Student: The target is a nitroreductase family deazaflavin-dependent oxidoreductase from the Terrabacteria group: MTTLDPALASEQYGYLTTTGRTSGEPREIEIWFALEGSVVYVMSGGRDQSHWVRNLLAEPRVSMRIGETTFTAVARLVEAETDEDALVRRLLLAKYAPGHEGDLSEWGRRSLPVAIEVELVG

The starting binder is a nanobody: EVQLVESGGGLVQPGGSLTLSCAASGFNFRFNYMAWYRQAPGKKRELVAGITSDGSTNYMDSVKGRFTISRDNAKNSVYLQMNSLRAEDTAVYYCAALDEGNGVLIYWGQGTLVTVSS

This is the structural model for those sequences.
């Protein structure tokens, strides 16, 4: 089962769990997201220096919760200067910039996009 | 509305101690990197200490062994225990919160003054 309920797109946050690359322990973060079919897009302003990005590079199998739905997924970096890269930046800015106190344009430009491809909804 | 309210600053003699507190509201505290910064007159604001949501800490070199950052997620609070204070520690100390996931700066506190003087 690889399709999420489209109604989840309106949720403010997702909760992404990665495997700690040293400890092996689950590490949960709260993160902005955008849904696009069976892919959940997120971005890291800390790019590959953030712990959750480093964790998923070591172990790309992750889990995520949006609303009351929890699913497993495989994470991958989005390749720079592709149509997908531009899409992620557009989707996240469209969703979060109108409600944000402050300017997200630099964040939207410098951040590292990550695709979370849904594997099993459960 | 996000609020970070610092307290505990004051005048102290060299070698003395102070505990700074920062009370946070308006966001889900447990998912944030919390930090103390300081700014002395005429200088740039500098990171003093930080603590991740799961408790991992980092310190600037000049305060290691003297300062301890801690957090209480149940009280939405972060603390800076400052021991063996020196004149060069005189500054306004700011609490800050950063979103660990997105890497977006959420808010700065208003600051609390620490003066170390004989």
């Amino acid at each position: 089962m690889t399709t999420l309920d489209p109604a989840l797109a309106s949720e403010q946050y997702g909760y992404l769990t990665t495997t700690g690359r040293t400890s092996g322990e689950p590490r949960e973060i709260e993160i902005w997201f955008a849904l696009e079919g069976s892919v959940v897009y997120v971005m890291s302003g800390g790019r590959d220096q953030s712990h959750w990005v480093r964790n998923l590079l070591a172990e790309p199998r992750v889990s995520m919760r949006i609303g009351e739905t929890t699913f497993t997924a495989v994470a991958r970096l989005v390749e720079a200067e592709t149509d997908e890269d531009a899409l992620v930046r557009r989707l996240l800015l469209a969703k979060y910039a109108p409600g944000h106190e402050g300017d997200l344009s630099e964040w939207g430009r410098r951040s590292l996009p990550v695709a979370i491809e849904v594997e099993l909804v459960g | 509305e996000v609020q970070l309210v610092e307290s505990g600053g004051g005048l102290v003699q060299p070698g003395g101690s102070l505990t700074l507190s920062c009370a946070a509201s308006g966001f889900n505290f447990r998912f944030n990197y919390m930090a103390w910064y300081r700014q002395a007159p005429g200088k740039k604001r500098e990171l003093v200490a930080g603590i991740t949501s799961d408790g991992s800490t980092n310190y600037m070199d000049s305060v290691k062994g003297r300062f301890t950052i801690s957090r209480d997620n149940a009280k939405n609070s972060v603390y800076l225990q400052m021991n063996s204070l020196r004149a060069e520690d005189t500054a306004v100390y700011y609490c800050a919160a950063l979103d660990e996931g997105n890497g977006v700066l959420i808010y700065w506190g208003q600051g609390t003054l620490v003066t170390v003087s004989s």

Where do they meet?

Tutor: Nothing here is measured in a lab: the structures are predicted, and each outcome is judged by how a model rates the interface. Numbering runs sequentially along each chain, without an antibody scheme.

The binder's CDR1 loop lies against target strands. Its Asn28 hydrogen-bonds to target Glu30, its Arg30 forms a salt bridge with target Glu28, and its Phe31 rests on target Tyr15, Glu28, Ile29 and Glu30. In CDR2, Asp54 pairs with target Arg27. In CDR3, Gly101, Asn102 and Val104 meet a patch formed by target Trp32, Gly45, Trp52, Leu104 and Trp107. Each round is compared with the reference, the best design so far.

Student: What happens on changing binder valine 104 to alanine?

Tutor: Predicted affinity decreases sharply. Valine nestles against target Trp32, Leu104 and Trp107, whereas the alanine variant cannot be placed with confidence. In this design, a lone methyl group probably covers too little of that hydrophobic surface.

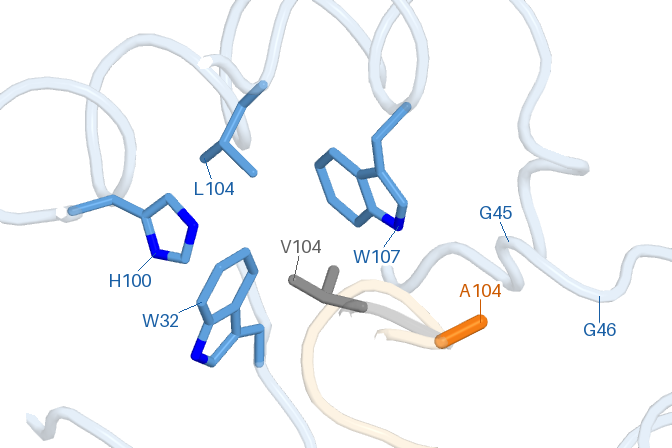
Binder valine 104 (gray, old) to alanine (orange, new), with target residues including Trp32, Leu104 and Trp107 in blue. Here and below, any dashes link polar atoms that lie close in one sampled model; the text counts only contacts that most of the models share.

Student: How about asparagine 28 to leucine with phenylalanine 31 to histidine?

Tutor: That scores far below the reference, with no reliable binding geometry. Leucine cannot supply asparagine's hydrogen bond to target Glu30, and histidine is smaller and more polar than the ring that lies by target Tyr15. Either change could be responsible.

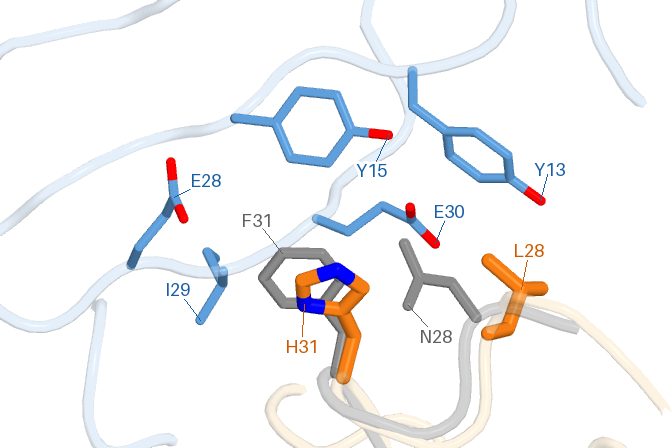
Asparagine 28 to leucine and phenylalanine 31 to histidine, overlaid on the reference pose near target Tyr15 and Glu30.

Student: And asparagine 102 to leucine?

Tutor: Computed binding goes down steeply. Asparagine's side chain hydrogen-bonds to the backbone of target Trp32 and lies against target Trp32 and Trp107, while its own backbone bonds to target Gly45 and Trp107. The variant's placement is uncertain. Leucine lacks the amide, and its shape may fit this space poorly.

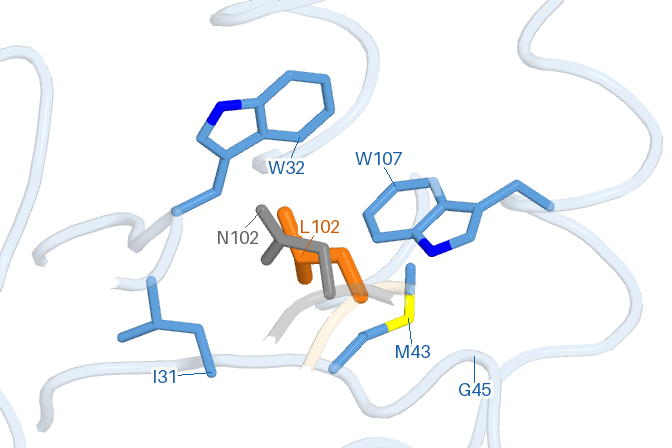
Asparagine 102 to leucine, beside target Trp32, Gly45 and Trp107.

Student: What does glutamate 100 to arginine do?

Tutor: It is predicted to bind more weakly. Both residues only graze target Trp52, so the contacts do not explain the cost of reversing this charge.

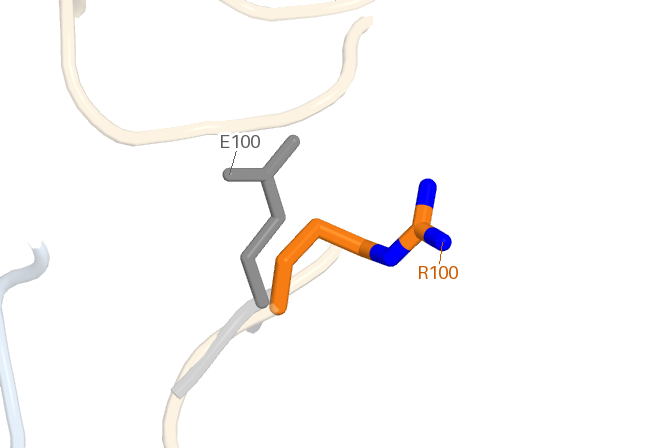
Glutamate 100 to arginine, with no target residue near enough to draw.

Student: What about phenylalanine 31 to isoleucine?

Tutor: Predicted affinity decreases. Isoleucine keeps none of the ring's steady contacts with the target strands, and binder Arg30 loses its salt bridge to target Glu28. Binder Thr52 and Ser56 now touch target His51, without making up the difference. A flat ring seems to suit this surface better than a branched chain.

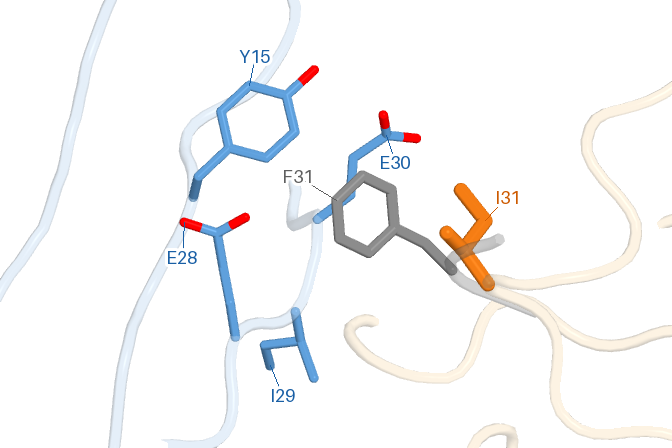
Phenylalanine 31 to isoleucine, with target Tyr15, Glu28, Ile29 and Glu30.

Student: Suppose asparagine 102 to leucine comes with valine 104 to tryptophan?

Tutor: The pair scores far below the reference. Both original residues sit against target Trp32 and Trp107, and no trustworthy arrangement emerges for their replacements. Leucine is already very costly alone, so this shows only that the bulky tryptophan does not rescue it.

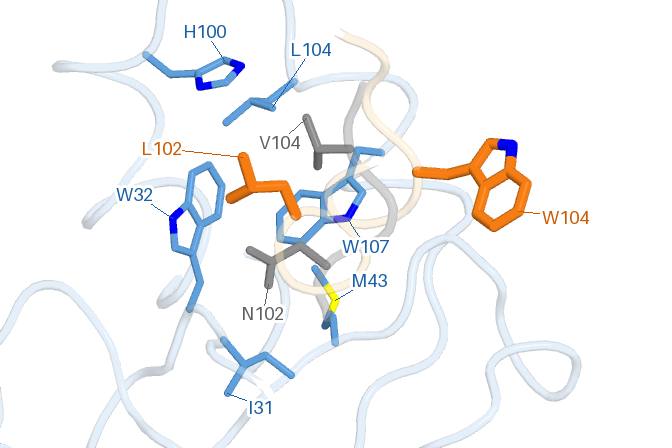
Asparagine 102 to leucine and valine 104 to tryptophan, near target Trp32, Leu104 and Trp107.

Student: And arginine 30 to serine?

Tutor: Computed binding goes down, and the binder's position becomes uncertain. Serine is short and neutral, so the likely cause is losing arginine's salt bridge with target Glu28.

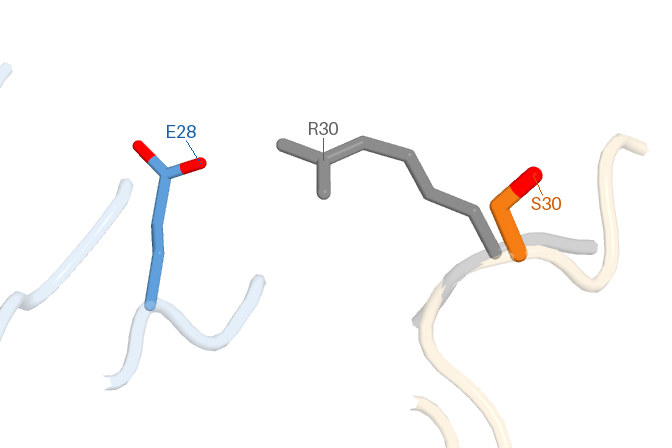
Arginine 30 to serine, overlaid on the reference pose beside target Glu28.

Student: What comes of tyrosine 33 to serine plus aspartate 54 to glutamate?

Tutor: Predicted affinity increases, and this becomes the reference. Neither residue at binder position 33 holds a steady contact with the target. At position 54, aspartate's salt bridge with target Arg27 gives way to glutamate lying against that arginine. The longer chain may offer more surface while keeping the complementary charge, but the two changes cannot be credited separately.

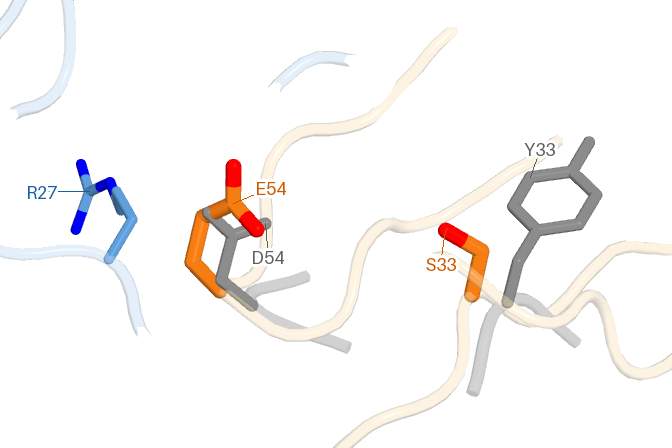
Tyrosine 33 to serine and aspartate 54 to glutamate, with target Arg27.

Student: From there, what about phenylalanine 31 to isoleucine and valine 104 to isoleucine?

Tutor: This variant is predicted to bind more weakly. Binder Ile104 meets target Trp32 and Trp107 as valine does, but binder Ile31 retains only target Glu30 among the ring's partners. The binder also loses its Arg30 salt bridge, Asn28 packing against target Glu30, and Leu105 packing against target His100. The earlier isoleucine round makes position 31 the likelier cause.

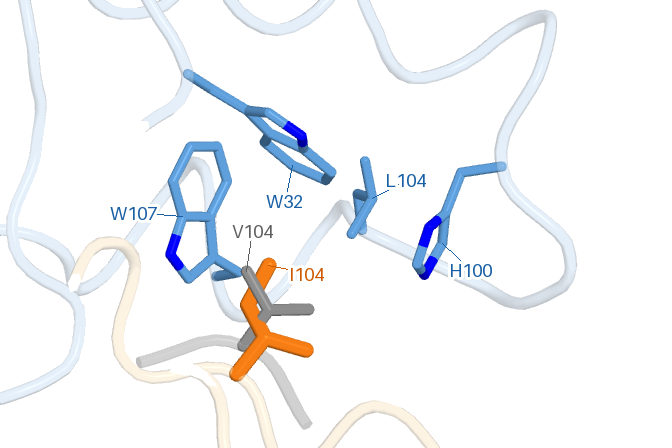
Valine 104 to isoleucine, near target Trp32, His100, Leu104 and Trp107.

Student: How does aspartate 99 to asparagine fare?

Tutor: It scores above the reference and is carried forward. Aspartate has no lasting target contact, whereas asparagine hydrogen-bonds to both the backbone and side chain of target Glu30. A neutral hydrogen-bond donor plausibly suits that acidic neighbor better than another negative charge.

Binder Tyr107 also gains a hydrogen bond to target Tyr13. The improvement comes despite binder Asn102 losing its bond to the target Trp32 backbone, and binder Asn28 and Leu105 losing packing contacts.

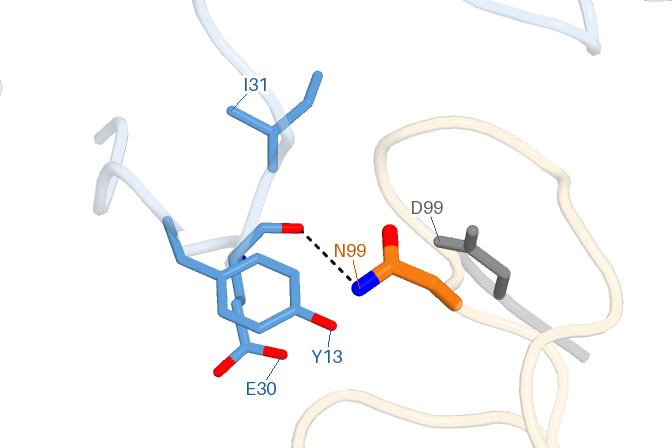
Aspartate 99 to asparagine, with target Tyr13, Glu30 and Ile31.

Student: And glycine 101 to leucine together with tyrosine 107 to histidine?

Tutor: Predicted affinity decreases greatly, leaving no dependable pose. In the reference, the glycine backbone hydrogen-bonds to target Trp52 and the tyrosine to target Tyr13. Leucine may crowd a turn that needs glycine, or the shorter histidine may miss its partner; this round cannot distinguish them.

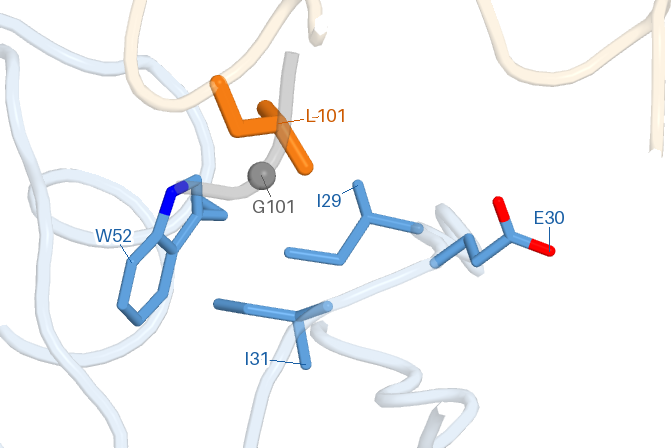
Glycine 101 to leucine, near target Ile29, Glu30, Ile31 and Trp52.

Student: What about isoleucine 106 to asparagine?

Tutor: Computed binding is essentially unchanged, and the reference stays. Isoleucine leans on target Trp32, while asparagine only brushes target Tyr13, Trp32 and His100. That hydrophobic contact apparently contributes little.

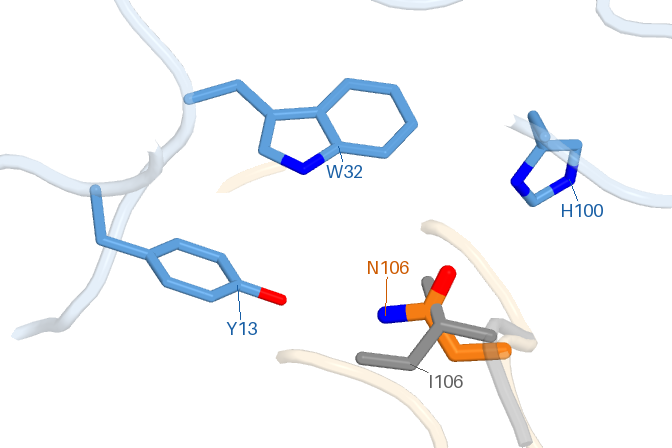
Isoleucine 106 to asparagine, with target Tyr13, Trp32 and His100.

Student: What if phenylalanine 31 to tryptophan accompanies asparagine 102 to tryptophan?

Tutor: The design scores far below the reference. Binder Trp31 keeps phenylalanine's partners. Binder Trp102 keeps asparagine's contacts and also reaches target Tyr13, Glu30 and Ile31. However, binder Arg30 loses its salt bridge to target Glu28. The added bulk may strain the fit, so touching more residues need not mean a better interface.

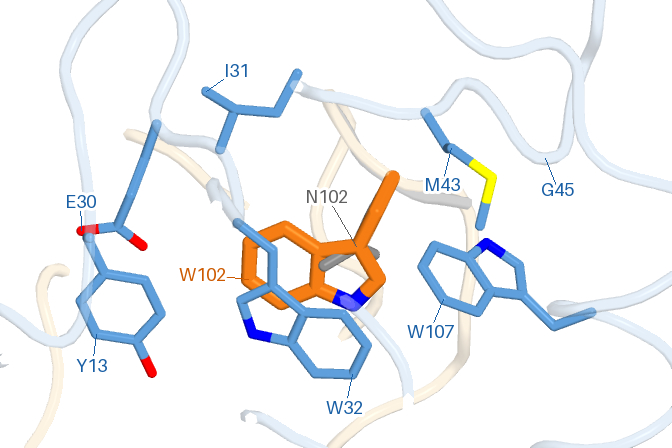
Asparagine 102 to tryptophan, among target Tyr13, Glu30, Ile31, Trp32 and Trp107.

Student: And asparagine 99 to proline?

Tutor: Predicted affinity decreases. Proline has no hydrogen-bond donor, and losing the bonds to target Glu30 is a likely cause. Binder Asn102 regains its bond to the target Trp32 backbone, but binder Asn102 and Val104 lose some packing, and binder Tyr107 lets go of target Tyr13.

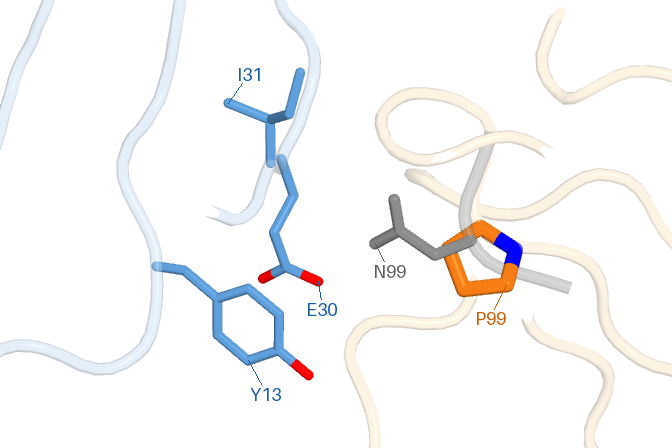
Asparagine 99 to proline, beside target Tyr13, Glu30 and Ile31.

Student: How about asparagine 32 to tyrosine with leucine 105 to proline?

Tutor: Computed binding goes down. Binder position 32 stays at the fringe, with tyrosine skimming target Tyr13 as well as Glu30. Proline gives up leucine's faint contact with target His100. Binder Asn102, Val104 and Tyr107 show the same gain and losses as in the previous round, suggesting that proline distorts CDR3, though its effect is not isolated.

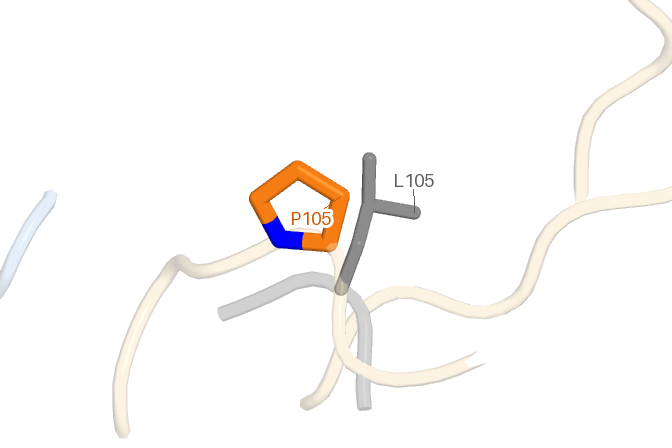
Leucine 105 to proline, with no target residue within drawing distance.

Student: What about phenylalanine 31 to methionine and asparagine 99 to valine?

Tutor: That pair is predicted to bind much more weakly. Methionine keeps the ring's partners except target Glu30, and valine trades the hydrogen bonds to that glutamate for packing against target Ile31 and Trp32. The binder's Asn28 hydrogen bonds and Arg30 salt bridge also disappear. Nonpolar contact seems a poor substitute for this polar network.

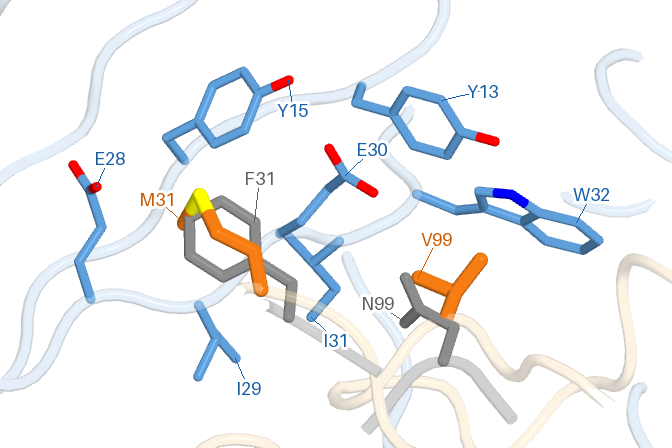
Phenylalanine 31 to methionine and asparagine 99 to valine, with target Tyr15 and Glu28 through Trp32.

Student: And asparagine 28 to arginine plus phenylalanine 31 to aspartate?

Tutor: Computed binding goes down a long way, and no convincing complex is predicted. The changes replace an amide bonded to target Tyr15 and Glu30, and the ring lying beside it. Aspartate could be repelled by target Glu28 and Glu30, although arginine may contribute too.

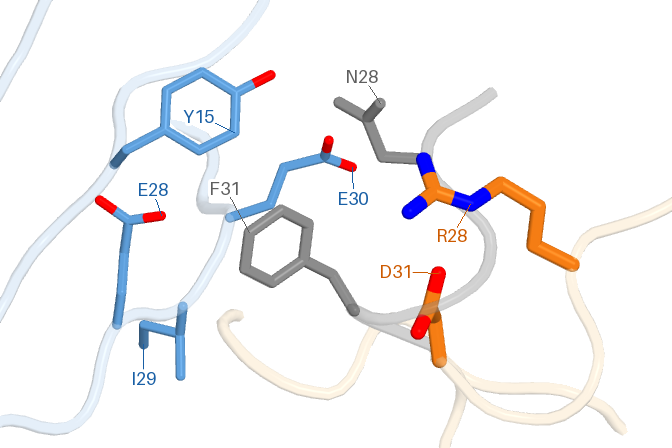
Asparagine 28 to arginine and phenylalanine 31 to aspartate, near target Tyr15, Glu28 and Glu30.

Student: What happens with asparagine 32 to tyrosine and valine 104 to alanine?

Tutor: Predicted affinity increases, making this the new reference. Tyrosine, like asparagine, only grazes target Glu30. Alanine sits against target Gly45 instead of valine's partners, target Trp32, Leu104 and Trp107. The backbones of binder Glu100 and Gly103 gain hydrogen bonds to target Trp52 and Trp107 respectively, and binder Asn102 bonds to the target Trp32 backbone again. Binder Asn28, Asn99 and Tyr107 lose their respective bonds to the side chains of target Tyr15, Glu30 and Tyr13.

The smaller residue may let CDR3 settle differently. Since alanine alone is very costly in the starting design, its effect appears to depend on binder Tyr32, the changes already kept, or both.

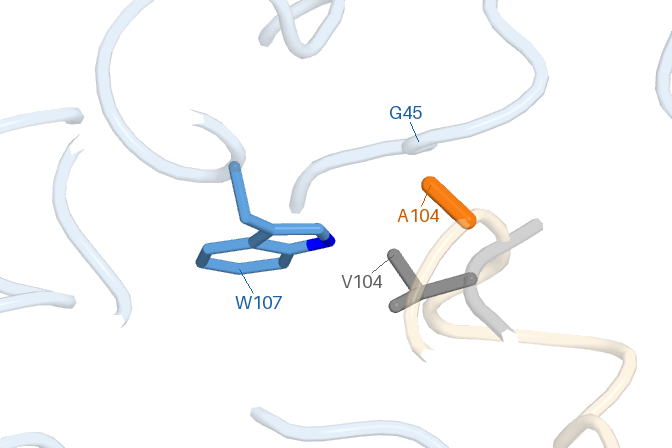
Valine 104 to alanine, with the old binder overlaid on the new pose near target Gly45 and Trp107.

Student: And phenylalanine 31 to tyrosine with asparagine 102 to valine?

Tutor: It scores about level with the reference, which stays. Tyrosine preserves the ring's packing and adds a hydrogen bond to target Glu28. Valine loses the side-chain bond to target Trp32, but keeps asparagine's other contacts and also touches target Ile31. Binder Asn28 and Tyr32 gain hydrogen bonds while binder Asn99, Glu100 and Gly103 lose them, so the effects may cancel.

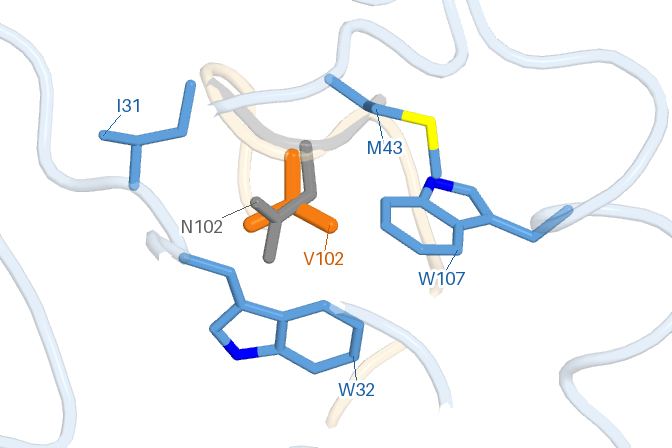
Asparagine 102 to valine, with target Ile31, Trp32, Met43 and Trp107.

Student: Which design comes out best overall?

Tutor: It combines asparagine 32 to tyrosine, tyrosine 33 to serine, aspartate 54 to glutamate, aspartate 99 to asparagine and valine 104 to alanine. It is predicted to bind far more tightly than the start, with a confidently modelled interface.

Its sequence is: EVQLVESGGGLVQPGGSLTLSCAASGFNFRFYSMAWYRQAPGKKRELVAGITSEGSTNYMDSVKGRFTISRDNAKNSVYLQMNSLRAEDTAVYYCAALNEGNGALIYWGQGTLVTVSS

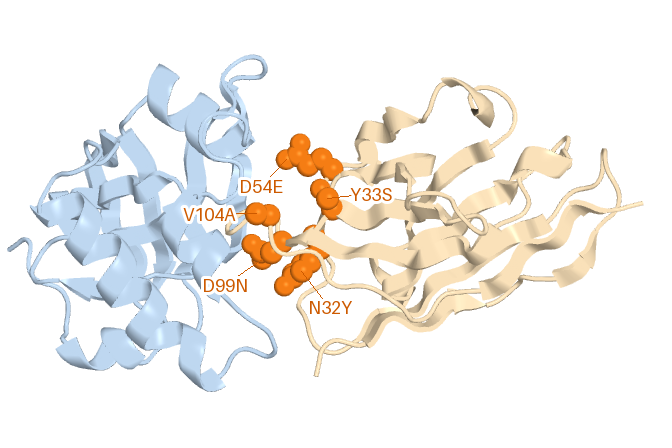
The whole final complex, with the target pale blue, the binder pale orange and side chains differing from the start as orange spheres.

Student: So what does this target want from a binder?

Tutor: Along the target strands, the predictions favor a flat ring surrounded by complementary polar groups. That means binder Phe31, or possibly tyrosine, against target Tyr15 and Glu28 through Glu30. They also favor binder Arg30 opposite target Glu28, and a neutral donor, binder Asn99, at the target Glu30 backbone. In the best design, binder Glu54 both lies against target Arg27 and forms a salt bridge with it.

At the tryptophan patch, they favor compact CDR3 residues, Gly101, Asn102 and Gly103, whose backbones can bond to target Gly45, Trp52 and Trp107. Valine at binder position 102 is tolerated alongside binder Tyr31. Hydrophobic cover for target Trp32, Leu104 and Trp107 comes from binder Val104 at the start, and from binder Leu105 in the best design.

The predictions argue against isoleucine at binder position 31, serine at 30, arginine at 100, leucine at 102 and proline at 99. Paired changes also cast doubt on bulk at 101 or 102 and proline at 105. Alanine at 104 is favored only in combination, so judge it with the surrounding loops in place.